# Shaping a helical minibinder against an anti-sigma factor antagonist

A glycine sits within a helix of the target, a bacterial anti-sigma factor antagonist, leaving a patch of surface with no side chain to cover it. Around it lie hydrophobic residues and a scattering of polar and charged ones. An 86-residue minibinder faces this site with its second and third helices.

Target sequence: MVIKTRESENVVIFDIEGEIRRSDAAQTTLHSLVKAQLDRGRRNVLLDLGGVEFIDSFGVGEILASYISTQNLGGKFKLCRISKKLLLIFQITMLHKVLEIHEDCDRALESFEKA

Starting binder: SLRRRLRRLKRRARRLMRELRRRRRRNSGSRASSEEEILLREAKIELKALDLIEKQQGFNEDDESELDKAISWYEFYISDIEEELQ

This is the structural model for those sequences.
Amino acid sequence: MVIKTRESENVVIFDIEGEIRRSDAAQTTLHSLVKAQLDRGRRNVLLDLGGVEFIDSFGVGEILASYISTQNLGGKFKLCRISKKLLLIFQITMLHKVLEIHEDCDRALESFEKA
Amino acid sequence: SLRRRLRRLKRRARRLMRELRRRRRRNSGSRASSEEEILLREAKIELKALDLIEKQQGFNEDDESELDKAISWYEFYISDIEEELQ
């Protein structure tokens, strides 16, 4: 799993590539990186999932934990570029009713401006 | 009923959290303590997920198939955490 951070105006964007699974938990996790940005005062978080090939139950938990931490601080947490496979997982878990998911990251970035 | 399954699953998650907290206290300062800390966090996240789903859009039973699948997925998730303790 490779995670790169970039910024677009007042939004921190996490570019995630590879697989999100428990075997990676011994190192830096997605949730820990999101918390670090929230601790720095960021309140607008976007996950770009276009490079994610696989996610297990741990990985779903990491995304949800990141959402909860962001929401607890009154921030906004959104996803973009989710694959059909990943969307099915979020539908099965009913998290598609909790998480804001955009097909296009440009649209996701625009949504932070109006909210 | 699905509502009864959901309540049982939440109780199961809470029991697991109590067990993990107990183990964390006994293993304070060891490598096993950090693994238990990860598992405890996962159990807390599951419980919060179940709460969010239960509250979503005035939760009703019209979509029993969707809810059944969700509960089954979360049952698998908590089983996975429990296996890590074994």
């Amino acid at each position: 799993m490779v995670i790169k951070t970039r910024e677009s105006e007042n939004v921190v964007i996490f570019d995630i590539e590879g697989e999100i699974r428990r075997s990676d938990a011994a190192q830096t996790t997605l949730h820990s990186l999101v918390k670090a940005q929230l601790d720095r005062g960021r309140r607008n978080v976007l996950l770009d999932l276009g490079g994610v090939e696989f996610i297990d139950s741990f990985g779903v938990g990491e995304i949800l934990a990141s959402y909860i931490s962001t929401q607890n601080l009154g921030g906004k947490f959104k996803l973009c570029r989710i694959s059909k496979k990943l969307l099915l997982i979020f539908q099965i878990t009913m998290l598609h009713k909790v998480l804001e998911i955009h097909e296009d990251c440009d649209r996701a970035l625009e949504s932070f401006e109006k909210a | 009923s699905l509502r009864r399954r959901l309540r049982r699953l939440k109780r199961r998650a809470r029991r697991l959290m109590r067990e993990l907290r107990r183990r964390r206290r006994r293993n304070s300062g060891s490598r096993a303590s950090s693994e238990e800390e990860i598992l405890l966090r996962e159990a807390k996240i599951e419980l919060k997920a179940l709460d969010l789903i239960e509250k979503q859009q005035g939760f009703n039973e019209d979509d029993e198939s969707e809810l059944d699948k969700a509960i089954s997925w979360y049952e698998f998730y908590i089983s996975d955490i429990e296996e890590e303790l074994q």

Every structure and every effect on binding described here is computed, not measured. Each mutant is built on and compared with the reference, meaning the best design so far.

## Ala32→Arg

Predicted affinity following Ala32→Arg turns out essentially unchanged. Neither side chain makes a lasting contact with the target from this position in helix 2, so the added charge appears to have no partner. The starting design remains the reference.

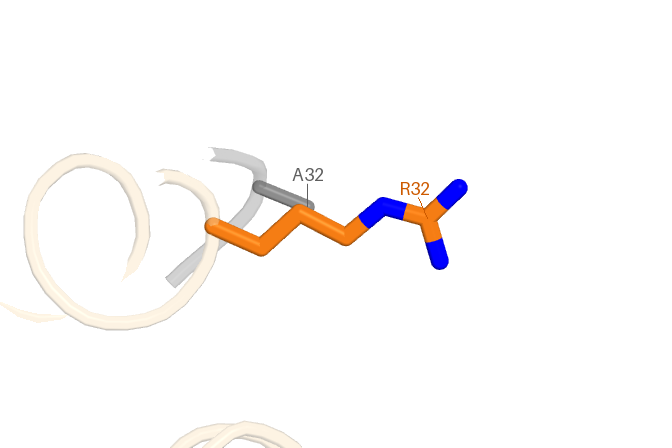
Ala32→Arg, with the old side chain in gray and the new in orange; target residues, otherwise blue, are too distant to be drawn. In every panel, a dashed line is a polar contact in that particular model; some don't hold up in repeat predictions, and the text doesn't count them.

## Ala70→Tyr

The takeaway for Ala70→Tyr is that predicted binding deteriorates sharply. The alanine, in helix 3, rests against target Thr93 and Met94, whereas the mutant cannot be placed reliably on the target. A spot that suits a methyl group probably lacks room for a phenol ring. Alanine stays.

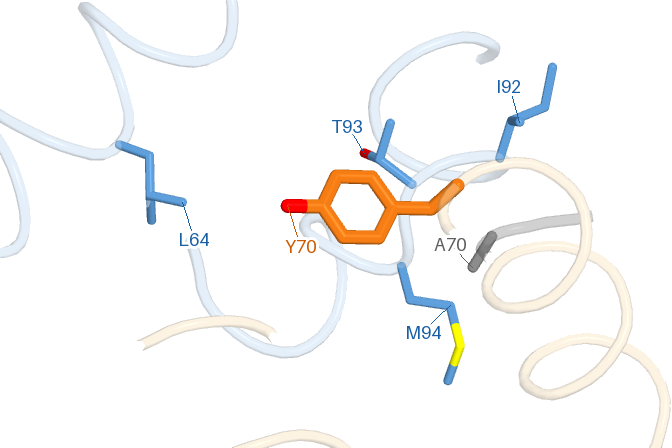
Ala70→Tyr laid onto the reference pose, beside target Leu64, Ile92, Thr93 and Met94.

## Glu42→Tyr

For binding to the target, Glu42→Tyr is predicted to be detrimental. This helix 2 glutamate forms a salt bridge with target Arg22 and lies against Phe58. The mutant's pose is uncertain, but tyrosine cannot supply the negative charge, a likely cause of the loss. Glutamate is retained.

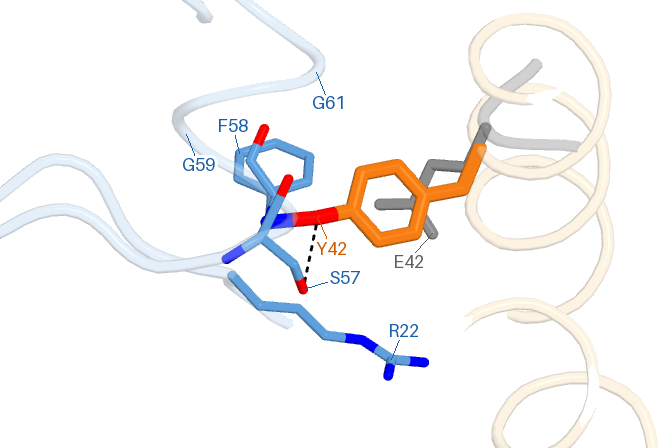
Glu42→Tyr near target Arg22, Ser57 and Phe58.

## Arg41→Ser and Tyr74→Arg

Consider Arg41→Ser with Tyr74→Arg, which greatly worsens modelled binding. In the reference, binder Arg41 hydrogen-bonds to target His31 and pairs with Glu62, while binder Tyr74 leans on target Thr93 and hydrogen-bonds to its backbone. No dependable complex emerges for the mutant, and the damage cannot be assigned to either substitution. Both are dropped.

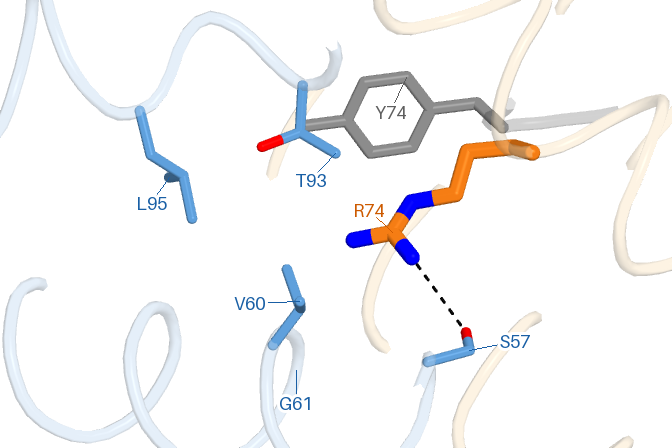
Tyr74→Arg with target Ser57, Val60, Thr93 and Leu95.

## Arg41→Lys and Trp73→Ala

Arg41→Lys with Trp73→Ala seems to enhance predicted affinity greatly. Lysine preserves the arginine's interactions with target His31 and Glu62. In helix 3, the tryptophan lies across target Ser57, Val60, Ile92 and Thr93, while its replacement only grazes Ile92 and Thr93. Elsewhere, binder Ile38 now reaches target Ala25, and binder Tyr77 reaches target Thr93.

Removing the bulky indole may let the helices settle more favorably despite the contacts surrendered, although neither substitution is tested alone. Both carry forward in the new reference.

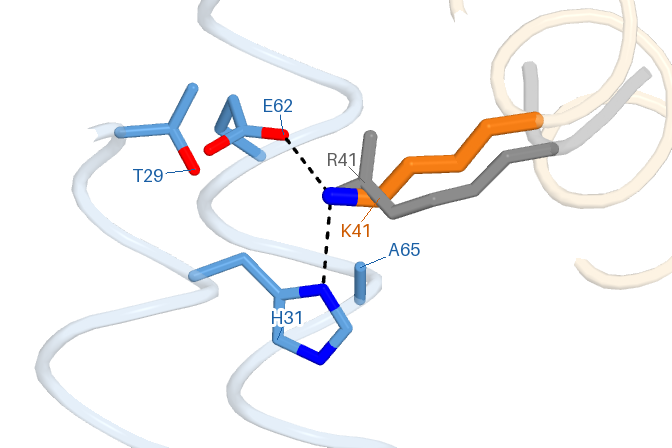
Arg41→Lys beside target Thr29, His31, Glu62 and Ala65.

## Gln57→Met

Computed affinity following Gln57→Met turns out about the same. Binder position 57 lies in the loop between helices 2 and 3, and neither glutamine nor methionine engages the target steadily. The extra hydrophobic surface apparently goes unused, and the substitution is not kept.

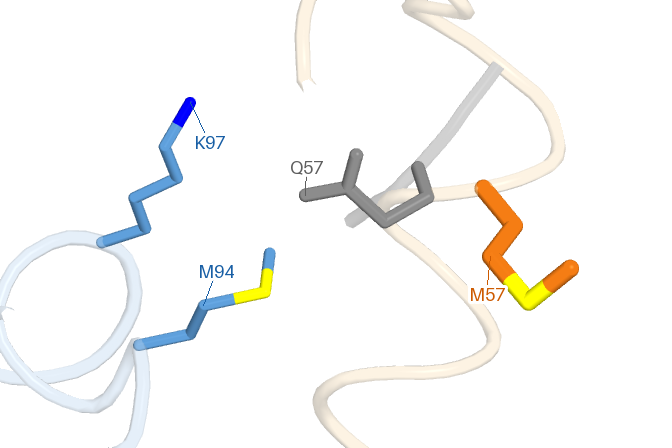
Binder Gln57→Met with target Met94 and Lys97.

## Ala70→Leu and Tyr74→Gln

For Ala70→Leu with Tyr74→Gln, the upshot is a steep fall in predicted binding. Both original residues touch target Thr93, the alanine also meets Met94, and the mutant has no well-defined pose. Leucine may crowd position 70, as tyrosine may have done, but the loss of the ring at 74 could also contribute. The reference stands.

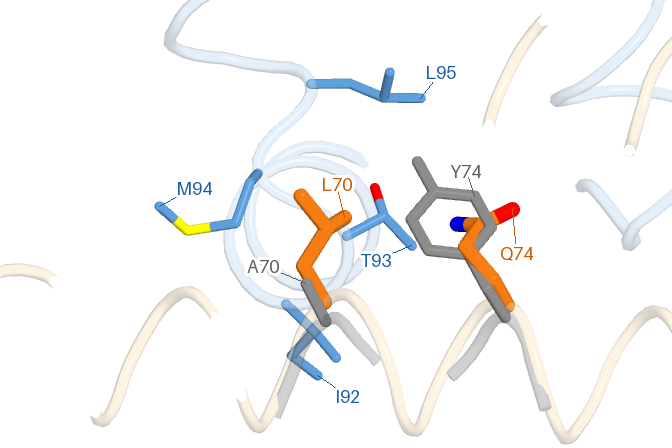
Ala70→Leu and Tyr74→Gln opposite target Ile92, Thr93, Met94 and Leu95.

## Glu84→Asp

For modelled binding, Glu84→Asp is strongly detrimental. Near the end of helix 3, the glutamate only brushes target Arg22, yet shortening it by one methylene leaves the binder's placement unresolved. So slight a contact does not explain so large an effect. Glutamate stays.

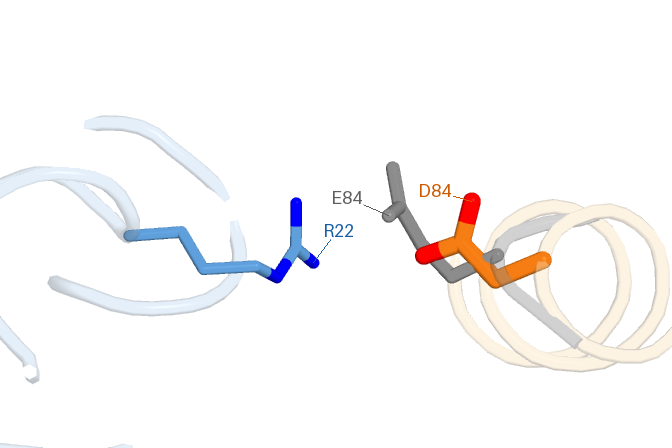
Glu84→Asp superimposed on the reference pose, with target Arg22.

## Ile45→Arg

Consider Ile45→Arg, which is expected to weaken binding severely. From helix 2, the isoleucine covers target Gly61, Leu64 and Ala65. Arginine still touches Gly61 but trades the other nonpolar contacts for a salt bridge with target Glu62, while binder Lys41 loses its hold on target His31 and Glu62. The new ion pair thus appears to displace an existing one and sacrifice hydrophobic packing as well. It is not adopted.

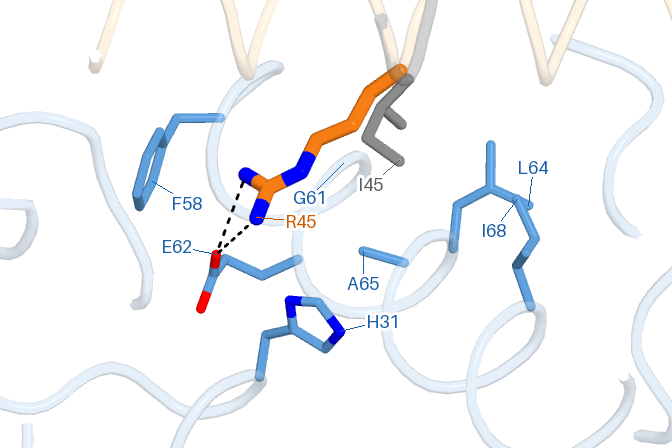
Ile45→Arg among target His31, Gly61, Glu62, Leu64 and Ala65.

## Ile45→Val and Ala49→Ser

Ile45→Val with Ala49→Ser seems to diminish computed affinity greatly. Valine shortens the side chain over target Gly61, Leu64 and Ala65, and serine adds a hydroxyl one turn along, where alanine skims Leu64. Poorer hydrophobic coverage is plausible, but the mutant's pose is unreliable and the two effects cannot be separated. Neither substitution is kept.

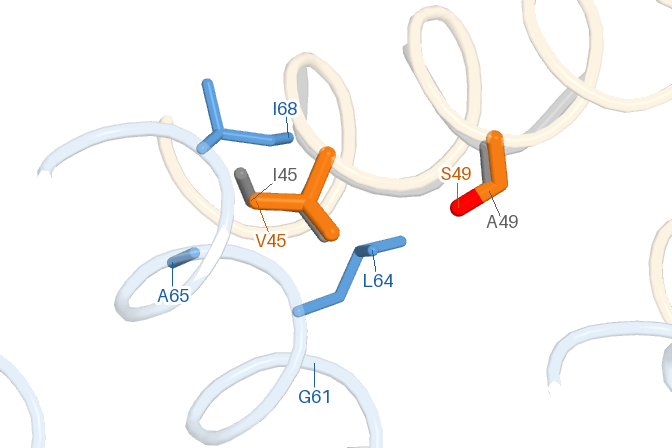
Ile45→Val and Ala49→Ser facing target Gly61, Leu64, Ala65 and Ile68.

## Arg26→Tyr and Leu52→Phe

Predicted affinity following Arg26→Tyr with Leu52→Phe turns out much lower. Binder Arg26, in helix 1, has no persistent target contact, whereas Leu52, in helix 2, nestles against target Ile68 and Val98. The mutant yields no convincing complex. A rigid ring may fit this aliphatic patch poorly, though an effect from position 26 cannot be excluded. The reference is unchanged.

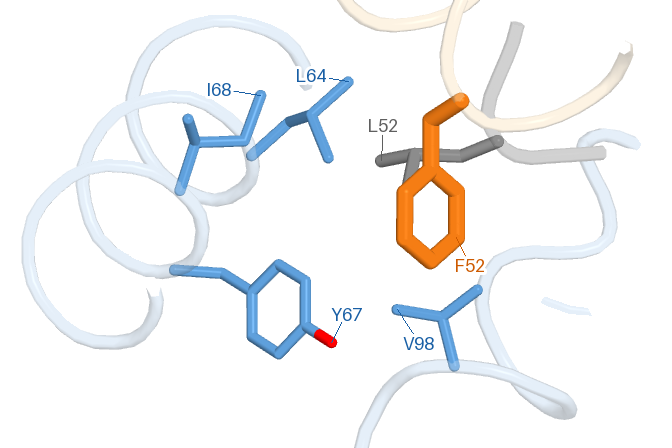
Leu52→Phe with target Leu64, Tyr67, Ile68 and Val98.

## Ile45→Trp

The verdict on Ile45→Trp is that modelled binding deteriorates badly. Tryptophan still meets target Gly61 and Ala65 but misses Leu64, and binder Lys41 no longer packs against target His31. The indole is probably too large to sit as isoleucine does, which suggests that shape matters here alongside hydrophobicity. Isoleucine remains.

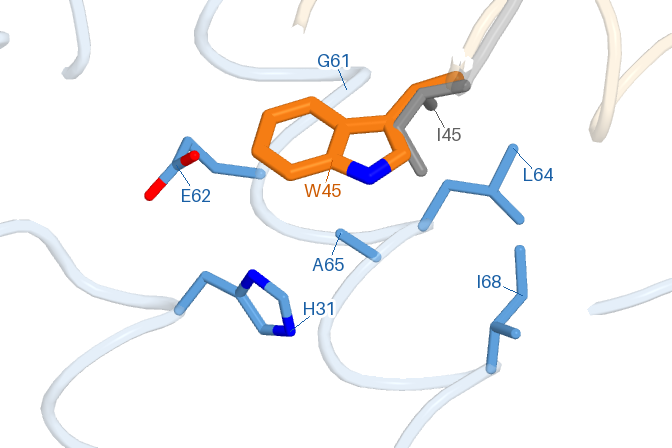
Ile45→Trp near target His31, Gly61, Leu64 and Ala65.

## Lys41→His and Asp80→Leu

For predicted binding, Lys41→His with Asp80→Leu is highly detrimental. In the reference, the lysine pairs with target Glu62 and hydrogen-bonds to His31, and the helix 3 aspartate pairs with target Arg22. Leucine is uncharged and histidine mostly so, and the mutant finds no trustworthy pose. Either substitution, or both, could be responsible, and neither is retained.

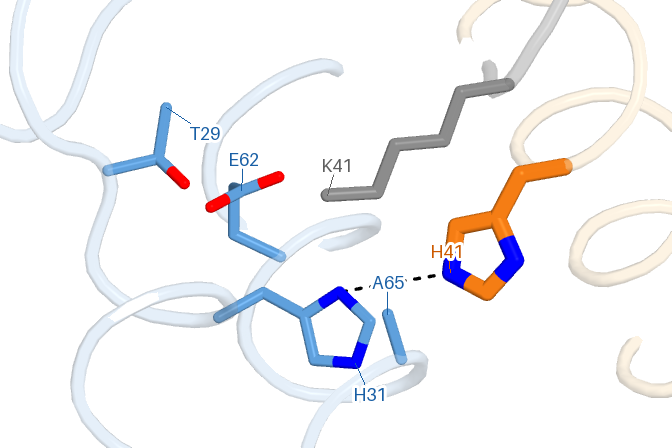
Lys41→His beside target Thr29, His31, Glu62 and Ala65.

## Ile45→Lys

Consider Ile45→Lys, which makes computed binding far worse. The isoleucine's fit against target Gly61, Leu64 and Ala65 gives way to an uncertain arrangement. As with arginine, a long, charged chain seems a poor match for this nonpolar patch. The reference holds.

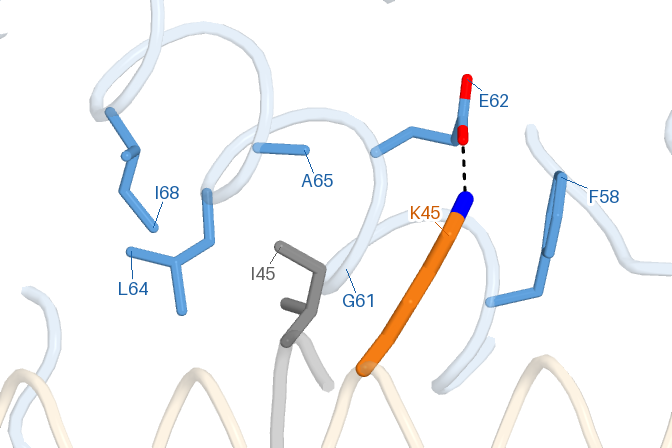
Ile45→Lys with target Gly61, Glu62, Leu64 and Ala65.

## Ala73→Met and Tyr77→His

Ala73→Met with Tyr77→His seems to reduce predicted affinity drastically. The alanine lightly touches target Ile92 and Thr93, and the tyrosine rests on Ser57 and Thr93; the mutant's contacts cannot be read with confidence. Methionine may bring back crowding at 73, or the smaller, more polar histidine may cover the target less well. Both are set aside.

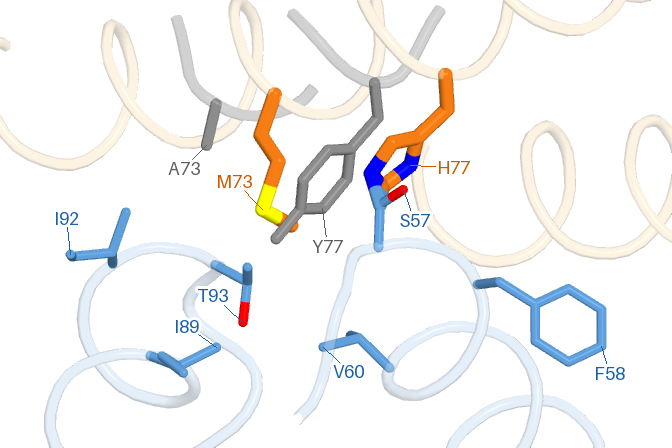
Ala73→Met and Tyr77→His opposite target Ser57, Val60, Ile92 and Thr93.

## Glu46→His

Modelled affinity following Glu46→His turns out higher. The helix 2 glutamate hardly reaches target Ser57, but histidine hydrogen-bonds to both its side chain and its backbone. Binder Glu42 also gains a hydrogen bond and packing with that serine, and binder Leu39 comes against target Arg22. Imidazole can both donate and accept hydrogen bonds, which may suit this polar spot better than a carboxylate does. This mutant becomes the reference.

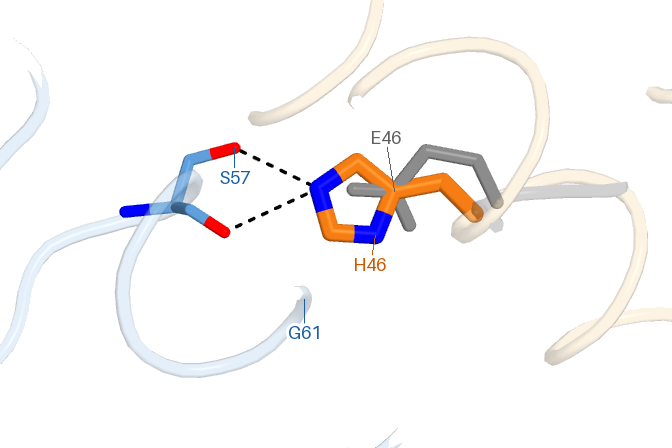
Glu46→His next to target Ser57 and Gly61.

## Glu37→Lys and Tyr77→Leu

The takeaway for Glu37→Lys with Tyr77→Leu is a large loss of predicted binding. Position 37, in helix 2, makes no stable target contact with either charge. Tyrosine at 77 spans target Ser57, Val60 and Thr93, whereas leucine reaches only Ser57, and binder Gln56 also loses touch with target Lys97. The missing ring is a plausible cause, though the charge reversal is not tested separately. Neither carries forward.

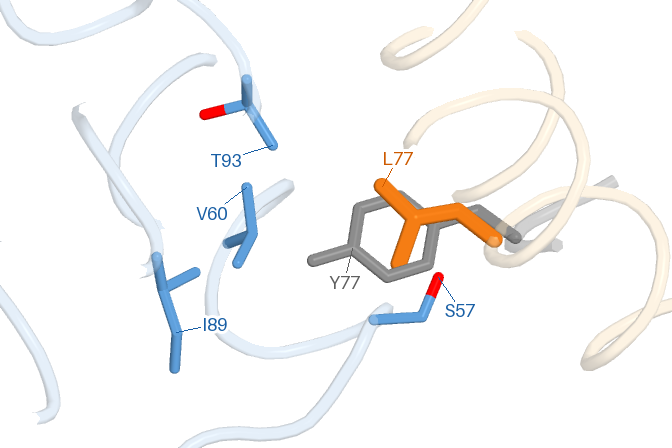
Tyr77→Leu with target Ser57, Val60, Ile89 and Thr93.

## Lys41→Phe

For binding to the target, Lys41→Phe is predicted to be roughly neutral. Phenylalanine gives up the hydrogen bond to target His31 and the salt bridge with Glu62, spreading instead over Phe58, Gly61, Glu62 and Ala65. Binder Ile38 gains contact with target Arg22, while binder Glu42 loses target Ser57. New packing appears to offset the lost polar interactions, so a positive charge is not essential here. Lysine is kept.

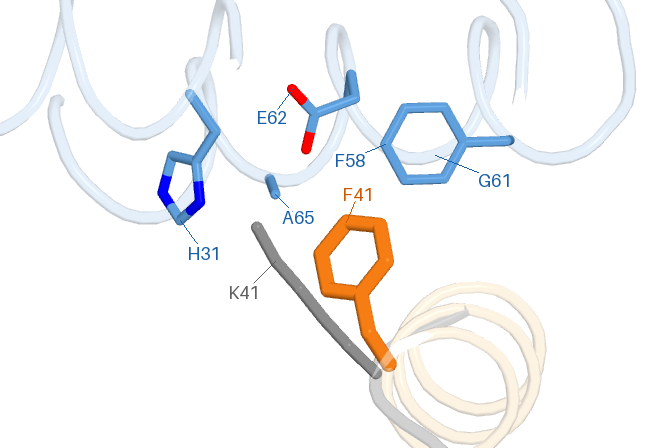
Lys41→Phe among target His31, Phe58, Gly61, Glu62 and Ala65.

## The resulting design

The best design combines Arg41→Lys, Glu46→His and Trp73→Ala. Its interface is confidently modelled, and its predicted binding is far better than that of the starting design.

Final binder: SLRRRLRRLKRRARRLMRELRRRRRRNSGSRASSEEEILLKEAKIHLKALDLIEKQQGFNEDDESELDKAISAYEFYISDIEEELQ

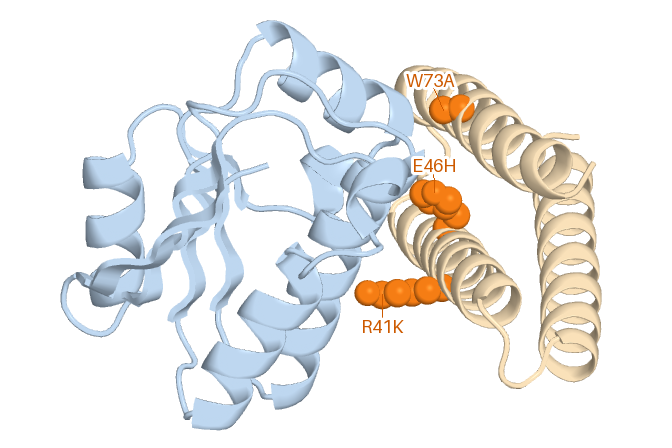
The final complex, with the target in pale blue, the binder in pale orange and the side chains that differ from the start as orange spheres.

## What this target wants from a binder

On binder helix 2, the predictions favor aliphatic side chains of closely matched size: isoleucine at 45 over target Gly61, Leu64 and Ala65, and probably leucine at 52 against target Val98. Nearby, they favor glutamate at 42 to pair with target Arg22, and histidine at 46 to hydrogen-bond with target Ser57. Position 41 accepts either a lysine that engages target His31 and Glu62 or a phenylalanine that substitutes packing.

On helix 3, they favor alanine at 70, close against target Thr93 and Met94. Paired substitutions suggest, less firmly, a small residue at 73 and tyrosines at 74 and 77 around target Thr93. Binder Asp80 and Glu84 both form salt bridges with target Arg22 in the final model and appear worth preserving.

The predictions argue against bulk at 70, positive charge or a large ring at 45, tyrosine in place of the acid at 42, and a shorter acid at 84. Substitutions that make no target contact, as at 32 and in the binder's loop at 57, bring no predicted gain.